# A designed minibinder against the nucleotidyl transferase AbiEii toxin

The starting design was a helical minibinder of 66 residues, modelled with its first two helices lying against the nucleotidyl transferase AbiEii toxin of an Actinomycetes type IV toxin–antitoxin system. All structures and outcomes came from computation, and none was confirmed by experiment.

Target sequence: MIERLYEVFATPRPGVVDFCDHCVDAANVTPFTTVPLRHLTSDQVGKFWLKSGTIGDEMFVRYLLPRVMELIALGELEADFFWLRLVAEAYEQGDPREQAAVREYFLATPVALAGLVREGPKAGPLTEWCRTPETLAVLERAALNQPDPSGALSDAHAELEAHLSSK

Starting design: GSPISEYDREFLEELVRKLAEEFRGEAKSREHLFQMLFYELKGVAKFFRIKDVTEDDIREMIEAVI

Here is the predicted structure of the unmutated complex.
């Protein structure tokens, strides 16, 4: 699923990334033009998180997206409200191939799906999709078949089950 | 305009709270911290097309956490 994301969201590495030079340390931007996308670390990507309003543009976000999602799948980034909004915006703006790749990612990555249920946007097409019997079943299977020390899978399953029962 | 949606408000409020924690060590004064957060939130609102948030909304969100 991760390779599908890199293929579908393929965007050339930027030669230049615009940033607010009085708000942003240029050294924190340099890796985005010099380090290959697949080698960007969670710390390097985190510099964008901290200054997302003052670094880059929509094309830059699209360029980063597969690596962000890969790092979430590896457990090196949290599936938090900020990253999940980026994914949800990309999903909403995406063509059918991009949307399918994002759905496949979440179905294959239960920890990320749990994050989407608990901390993702409250409305929108990705939210509507992730609150379905299909995704409930994925969370149930994952909670039964893999360690869940934080309770994230179980909590997301319970939240989603309650949501679907109230409809 | 229209009132900012509850989701967009909660998103920006959570973001400013976390950024204040991160920026506090870098900031030289409360005024500098405010400016750093203000520029950042304006940029975020523009990037995510949060059109119903005003500059006064942003100031209030920042003042609540600094």
């Amino acid at each position: 699923m991760i390779e599908r994301l890199y293929e579908v969201f393929a965007t050339p590495r930027p030669g230049v990334v615009d940033f607010c030079d009085h708000c942003v340390d240029a050294a924190n931007v340099t890796p985005f033009t010099t380090v290959p996308l697949r080698h960007l670390t969670s710390d390097q990507v985190g510099k964008f998180w901290l200054k997302s309003g003052t670094i880059g543009d929509e094309m830059f976000v699209r360029y980063l997206l597969p690596r962000v999602m890969e790092l979430i799948a590896l457990g090196e980034l949290e599936a938090d409200f900020f990253w999940l909004r980026l994914v949800a915006e990309a999903y909403e703006q995406g063509d059918p191939r991009e949307q399918a790749a994002v759905r496949e990612y979440f179905l294959a990555t239960p920890v990320a799906l749990a994050g989407l249920v608990r901390e993702g946007p409250k409305a929108g097409p990705l939210t509507e999709w992730c609150r379905t019997p299909e995704t409930l079943a994925v969370l149930e299977r994952a909670a039964l078949n893999q360690p869940d020390p934080s309770g994230a899978l179980s909590d997301a399953h319970a939240e989603l089950e309650a949501h679907l029962s109230s409809k | 305009g229209s009132p900012i949606s509850e989701y967009d408000r909660e998103f920006l409020e959570e973001l400013v709270r976390k950024l204040a924690e991160e920026f506090r060590g870098e900031a030289k004064s409360r005024e500098h911290l405010f400016q750093m957060l203000f520029y950042e939130l304006k940029g975020v609102a523009k990037f995510f097309r949060i059109k119903d948030v005003t500059e006064d909304d942003i100031r209030e969100m920042i003042e609540a956490v600094i």

On binder helix 1, Phe11, Leu15, Leu19 and Phe23 covered a hydrophobic patch formed by target Trp49, Leu50, Phe81 and Phe82, while Asp8 paired with target Arg85. On helix 2, Glu40 hydrogen-bonded to the target's Ser52–Thr54 loop, and Phe47 and Phe48 flanked target Leu86. Just beyond, binder Arg49 formed a salt bridge with target Glu58.

Each round applied swaps to the best binder so far, the working design, and was judged against it. Because swaps came in groups, their individual effects could only be inferred.

## Round 1

Tyr7→Gln + Glu40→Leu + Phe48→Arg brought a steep decline in predicted affinity. The variant could not be placed reliably on the target, so its contacts were unknown. Leucine could not have reproduced the side-chain hydrogen bonds from Glu40 to the target loop, and Arg48 would have put a positive charge near target Arg85, which Tyr7 had also touched.

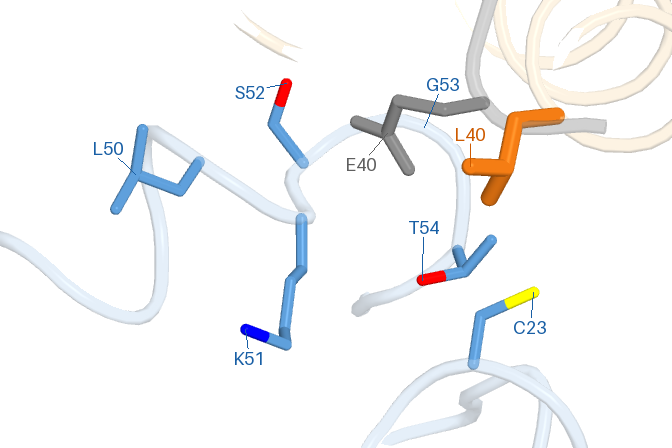
Glu40→Leu near target Lys51, Ser52, Gly53 and Thr54, with the old side chain gray, the new one orange and target residues blue. Throughout, dashed lines are the polar contacts of just the one model drawn; some don't hold up in repeat predictions, and the text doesn't count them.

## Round 2

For Lys18→Val + Phe48→Leu + Glu55→Asp, predicted affinity was improved. Leu48 gave up target Phe82 but stayed against Arg85, Leu86 and Glu89, where a smaller aliphatic side chain may have fitted more easily. Val18 kept target Trp49 and left Phe81; position 55, on helix 3, made no lasting contact. Elsewhere, binder His32 and Met36 reached target His22 and Cys23, respectively. This variant became the working design.

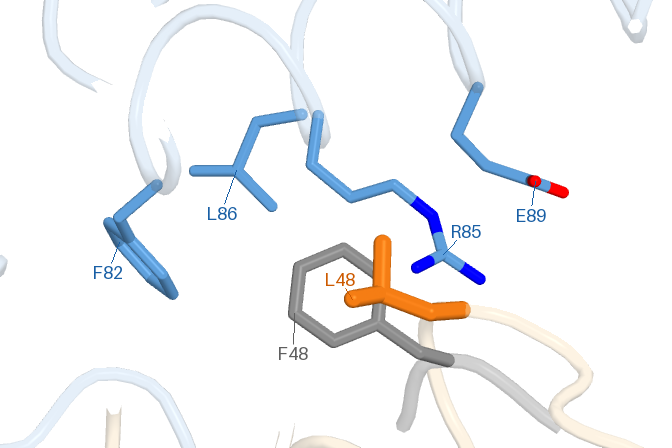
Phe48→Leu beside target Phe82, Arg85, Leu86 and Glu89.

## Round 3

The computed verdict on Phe11→Gln + Val44→His + Arg49→Asn was sharply reduced binding. No dependable complex emerged. The swaps removed a ring from target Phe81 and Phe82, enlarged a residue that had only grazed the target, and took away the charge that by then bridged target Glu58 and Glu89. Any of these could have contributed.

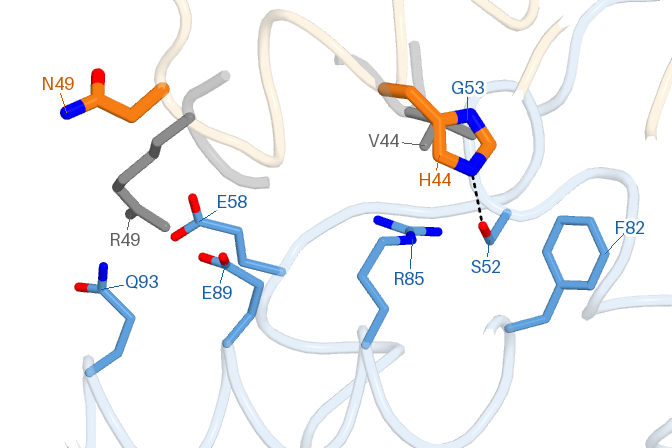
Val44→His and Arg49→Asn near target Ser52, Glu58, Phe82 and Glu89.

## Round 4

Ser5→Lys + Leu19→Lys + Phe23→Ile gave an improvement in predicted affinity. Leu19 had offered target Trp49 and Leu50 only nonpolar contact. Lys19 still lay along Trp49 and added hydrogen bonds to its backbone and to target Ser52, plausibly because lysine combines a hydrocarbon stem with a donor tip. Ile23 kept target Leu50 but left Lys51, Lys5 stayed off the interface, and binder Glu40 lost its bonds to target Thr54. All three swaps were carried forward.

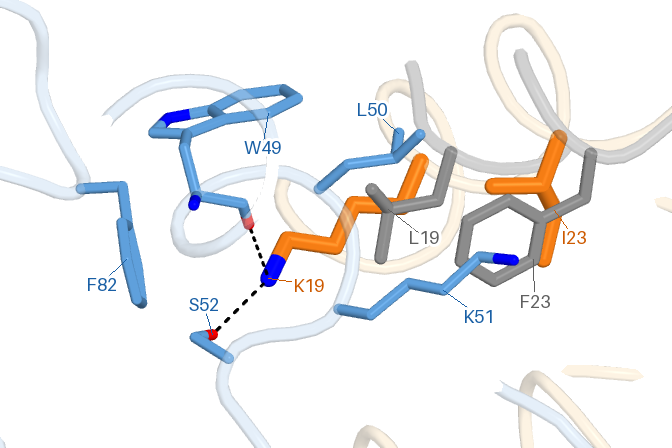
Leu19→Lys and Phe23→Ile beside target Trp49, Leu50, Lys51 and Ser52.

## Round 5

With Glu14→Ile + Met36→Val + Leu48→Trp, modelled affinity was severely compromised. The binder found no trustworthy placement. Tryptophan may have been too bulky for the space leucine occupied among target Arg85, Leu86 and Glu89, although Glu14 and Met36 had also made contacts, with target Phe81 and Cys23.

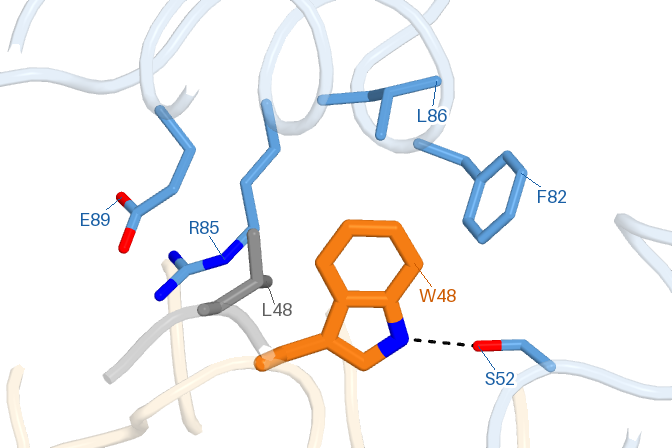
Leu48→Trp near target Phe82, Arg85, Leu86 and Glu89.

## Round 6

The verdict on Phe11→Val + Ile23→Val + Leu48→Val was much weaker predicted binding. Val11 kept target Phe81 but lost Phe82 and Arg85, while Val23 still reached target Leu50. Val48 gained a backbone hydrogen bond to target Arg85, yet both it and binder Phe47 lost target Leu86. The shorter side chains probably left these hydrophobic surfaces underfilled.

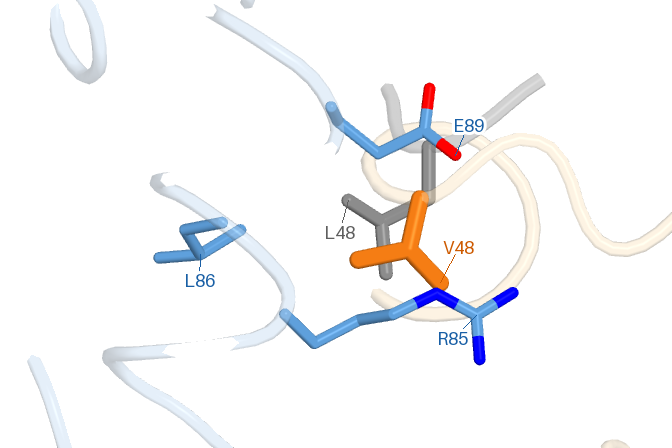
Leu48→Val beside target Arg85, Leu86 and Glu89.

## Round 7

Glu14→Met + Glu26→Ser led to a decline in predicted affinity. Methionine touched target Phe81 just as glutamate had. Ser26, short and uncharged, lost the salt bridge from Glu26 to target Lys51, which seemed the likelier cost. Binder Lys19 also slipped off the side of target Trp49.

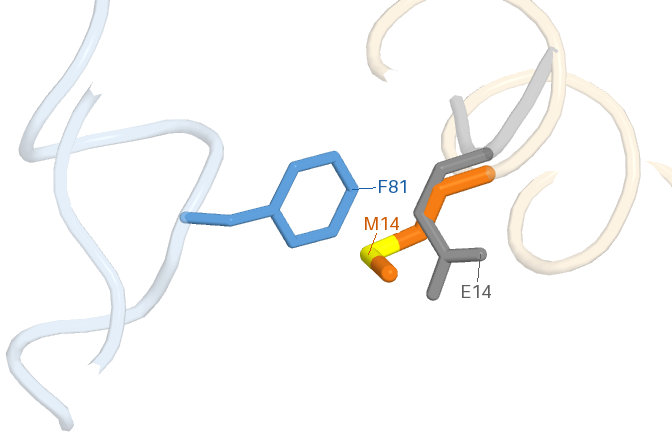
Glu14→Met beside target Phe81.

## Round 8

For Val44→Tyr + Phe47→Leu + Leu48→Phe, computed affinity was compromised. Tyr44 met target Ser52 and Gly53, whereas valine had touched Phe82. Leu47 held target Val61 and Leu86 but lost Ser52, and Phe48 traded target Glu89 for Phe82. Binder Glu40 lost its bond to the Ser52 side chain, suggesting that the tyrosine crowded the target loop.

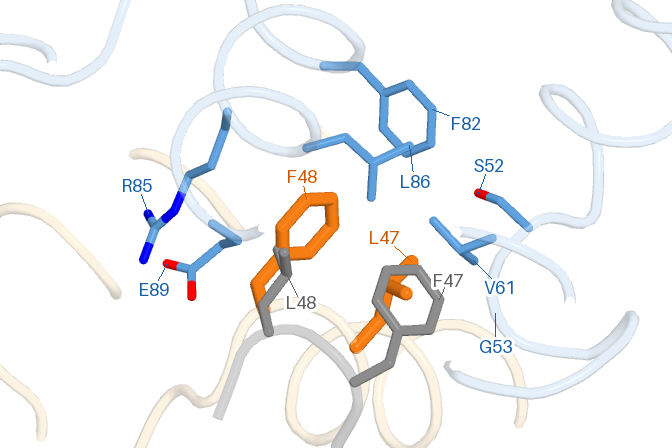
Phe47→Leu and Leu48→Phe near target Val61, Phe82, Arg85 and Leu86.

## Round 9

The computed verdict on Glu22→Tyr + Glu40→Asp was improved binding. Tyr22 remained against target Leu50, offering a ring that may have suited that nonpolar side chain better. Asp40 lost the bond to the target Ser52 side chain but kept those to the Ser52 and Gly53 backbone. Binder Leu15 gained target Trp49, and Lys19 gained a bond to the target Leu50 backbone, hinting at a closer fit of helix 1. Both swaps entered the working design.

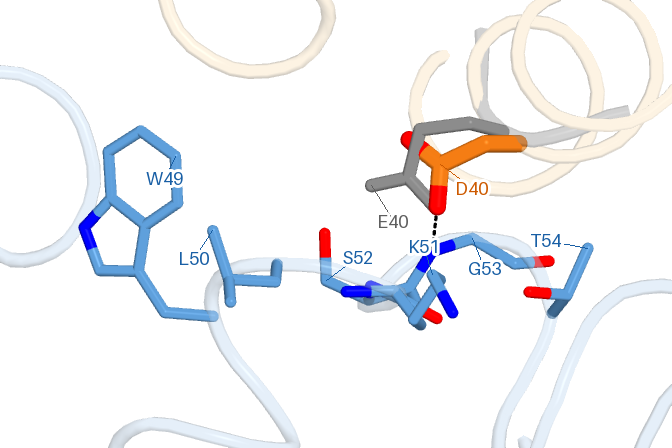
Glu40→Asp beside target Lys51, Ser52 and Gly53.

## Round 10

Glu14→Ile + Leu15→Val produced a drop in predicted affinity. Position 14 still touched target Phe81. Leu15 had spanned target Trp49, Phe81 and Phe82, but valine reached only Phe81, so this aromatic cluster appeared to need the longer side chain.

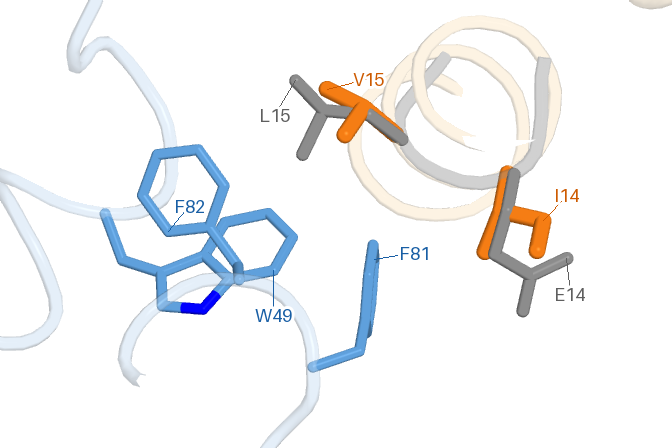
Leu15→Val and Glu14→Ile beside target Trp49, Phe81 and Phe82.

## Round 11

When Val44→Tyr + Phe47→Leu + Leu48→Phe was applied to the newer working design, predicted affinity was badly compromised. Tyr44 only skimmed the target. Leu47 left target Ser52 and Leu86 for Asp57 and Glu58, and Phe48 moved from target Arg85 toward Val61. Binder Phe11 lost target Phe82 and Leu15 lost target Trp49, as though the added bulk on helix 2 had also unseated helix 1.

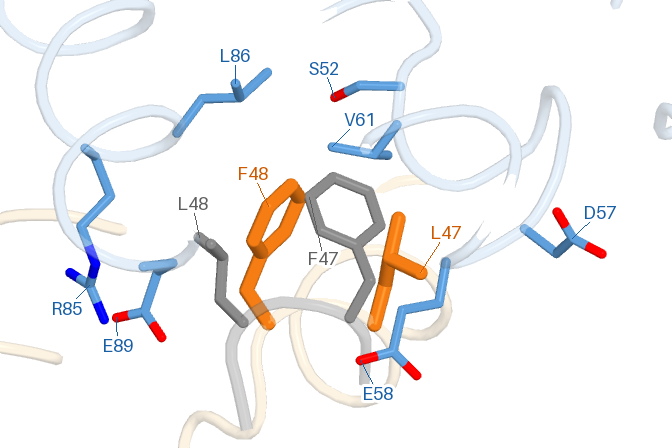
Phe47→Leu and Leu48→Phe near target Glu58, Val61, Arg85 and Leu86.

## Round 12

The verdict on Phe11→Gln + Asp40→Val + Arg49→Tyr was greatly reduced binding in the model. Gln11 retained only target Phe81. Val40, with no side-chain acceptor, lost the bonds to the target Ser52 and Gly53 backbone. Tyr49 replaced the salt bridges with hydrogen bonds to target Glu58 and Gln93. Several anchors thus appeared to weaken together.

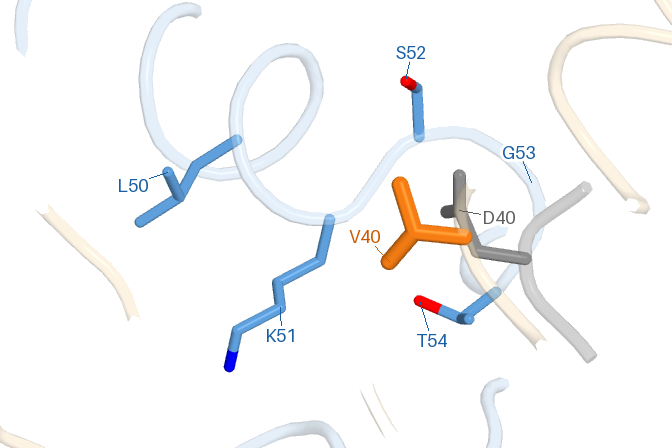
Asp40→Val beside target Lys51, Ser52 and Gly53.

## Round 13

Asp40→Asn + Phe47→Ile + Arg49→His brought a decline in expected affinity. Asn40 bonded to the target Leu50 backbone instead of Ser52 and Gly53, suggesting that the loop preferred a carboxylate. Ile47 made only glancing contact where phenylalanine had rested on target Val61 and Leu86. His49 still reached target Glu58 and Glu89, through hydrogen bonds.

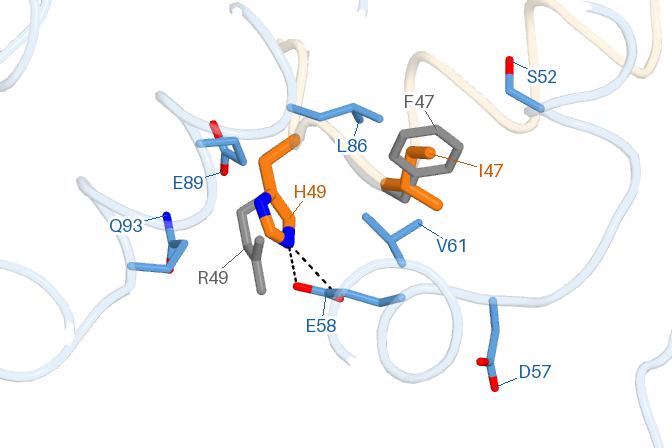
Phe47→Ile and Arg49→His near target Glu58, Val61, Leu86 and Glu89.

## Round 14

For His32→Ser + Phe47→Val + Leu48→Tyr, predicted affinity was heavily compromised. Ser32 lost the hydrogen bond to the target His22 backbone, and Val47 scarcely reached the target. Tyr48 touched target Phe82 and Leu86 but left Arg85 and Glu89. A smaller residue at 47 and a larger one at 48 probably matched this surface poorly.

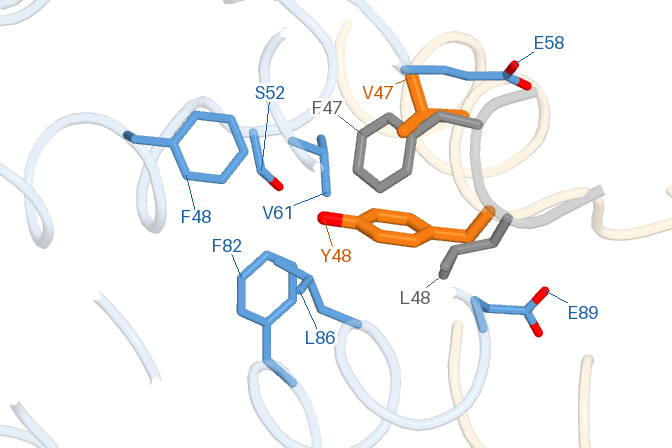
Leu48→Tyr and Phe47→Val near target Val61, Phe82, Leu86 and Glu89.

## Round 15

The computed verdict on Phe47→Leu + Arg49→His was essentially unchanged binding. Leu47 kept target Val61 while exchanging Ser52 and Leu86 for Asp57 and Glu58. His49 hydrogen-bonded to target Glu58 and Glu89, apparently an adequate substitute for the salt bridges. This pointed to Asn40 or Ile47 as the cost in round 13. The working design was retained.

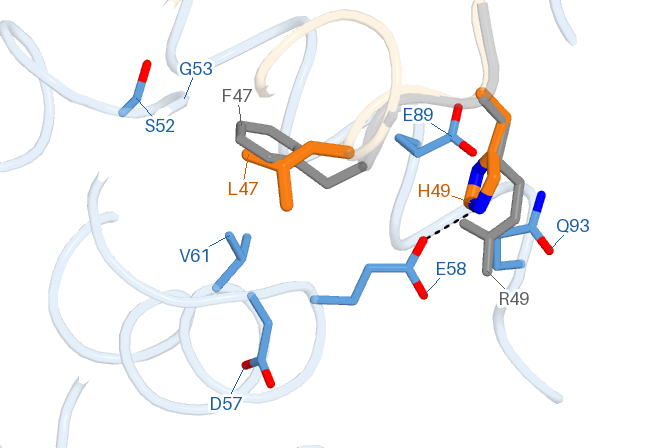
Phe47→Leu and Arg49→His near target Glu58, Val61, Glu89 and Gln93.

## Round 16

Val18→Lys + Phe47→Leu showed no real departure from the working design in predicted affinity, and neither swap was kept. Lys18 added target Phe81 to its contact with Trp49, and Leu47 held target Val61 and Leu86. The repeated tolerance of Leu47 implicated Tyr44 or Phe48 in rounds 8 and 11.

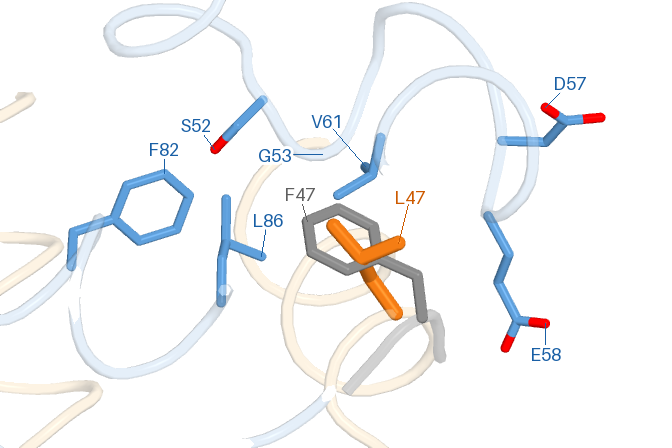
Phe47→Leu beside target Glu58, Val61 and Leu86.

## Round 17

With His32→Tyr + Gly43→Ser, modelled affinity fell steeply. Tyr32 kept the bond to the target His22 backbone, and Ser43 gained one to the backbone of target Gly53, which glycine had merely brushed. These contacts did not explain the result. Binder Lys19, Ile23 and Phe47 all lost packing, so the added bulk may have displaced the binder.

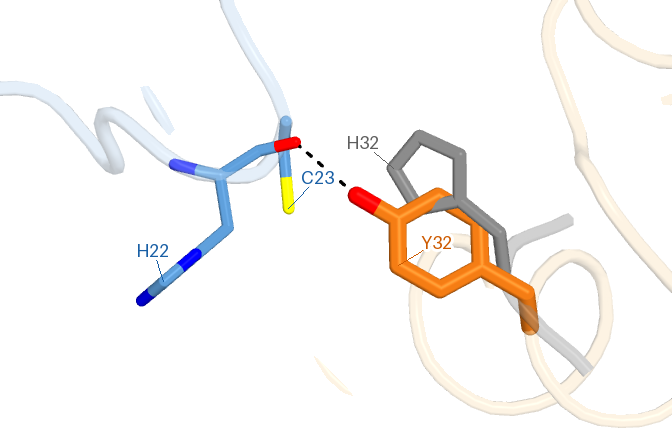
His32→Tyr beside target His22 and Cys23.

## Round 18

The verdict on Phe11→Val + Glu14→Lys + Met36→Glu was far weaker predicted binding. Lys14 and Glu36 formed new salt bridges with target Glu119 and Lys51, respectively. However, Val11 again lost target Phe82 and Arg85, and binder His32 and Phe47 lost target His22 and Leu86. Charge pairs, probably solvent-exposed, seemed not to compensate for the lost packing.

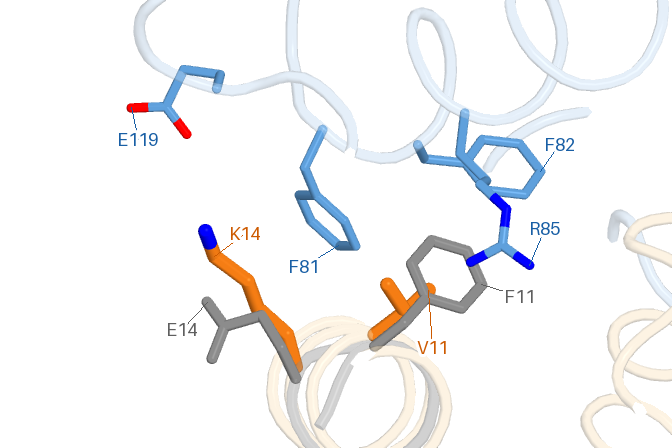
Phe11→Val and Glu14→Lys near target Phe81, Phe82, Arg85 and Glu119.

## Round 19

Glu26→Gln + Met36→Trp gave a decline in predicted affinity. Neutral Gln26 lost the salt bridge to target Lys51, as serine had. Trp36 lay against that lysine instead of target Cys23, and binder Leu15 lost target Trp49. Either the missing charge or the larger side chain could have been responsible.

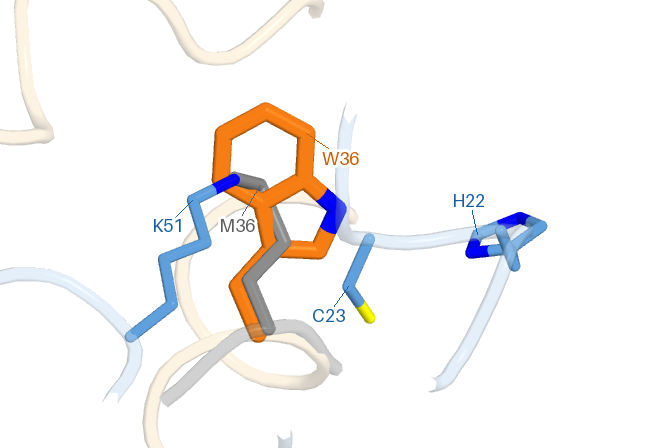
Met36→Trp near target His22, Cys23 and Lys51.

## The final design and the target's preferences

The best design overall came from round 9. It carried Ser5→Lys + Lys18→Val + Leu19→Lys + Glu22→Tyr + Phe23→Ile + Glu40→Asp + Phe48→Leu + Glu55→Asp. Its interface was modelled with confidence, and its predicted binding was far better than that of the starting design.

Final design: GSPIKEYDREFLEELVRVKAEYIRGEAKSREHLFQMLFYDLKGVAKFLRIKDVTDDDIREMIEAVI

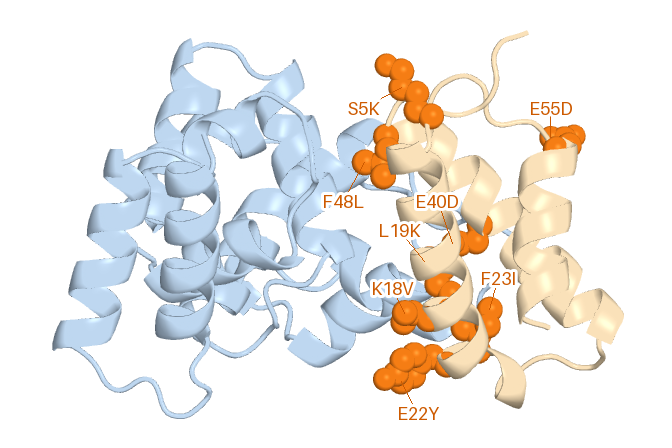
The final complex, with the target pale blue, the binder pale orange and side chains that differ from the start as orange spheres.

On helix 1, the predictions favored substantial hydrophobic side chains, Phe11 and Leu15, over the target's aromatic cluster of Trp49, Phe81 and Phe82. Beside them, the preferred designs had Lys19 donating hydrogen bonds to the target backbone, Tyr22 covering target Leu50 and an acidic residue at 26 facing target Lys51.

On helix 2, they favored a carboxylate at 40 for the target Ser52–Gly53 backbone, phenylalanine or leucine at 47 against target Val61, and leucine at 48 against target Leu86. In the following loop, arginine or histidine at 49 suited target Glu58 and Glu89.

The predictions disfavored variants that shrank positions 11 or 15, neutralized 26 or 40, enlarged 43 or 44, put isoleucine or valine at 47, or replaced leucine at 48. New polar contacts did not rescue designs that had lost hydrophobic packing.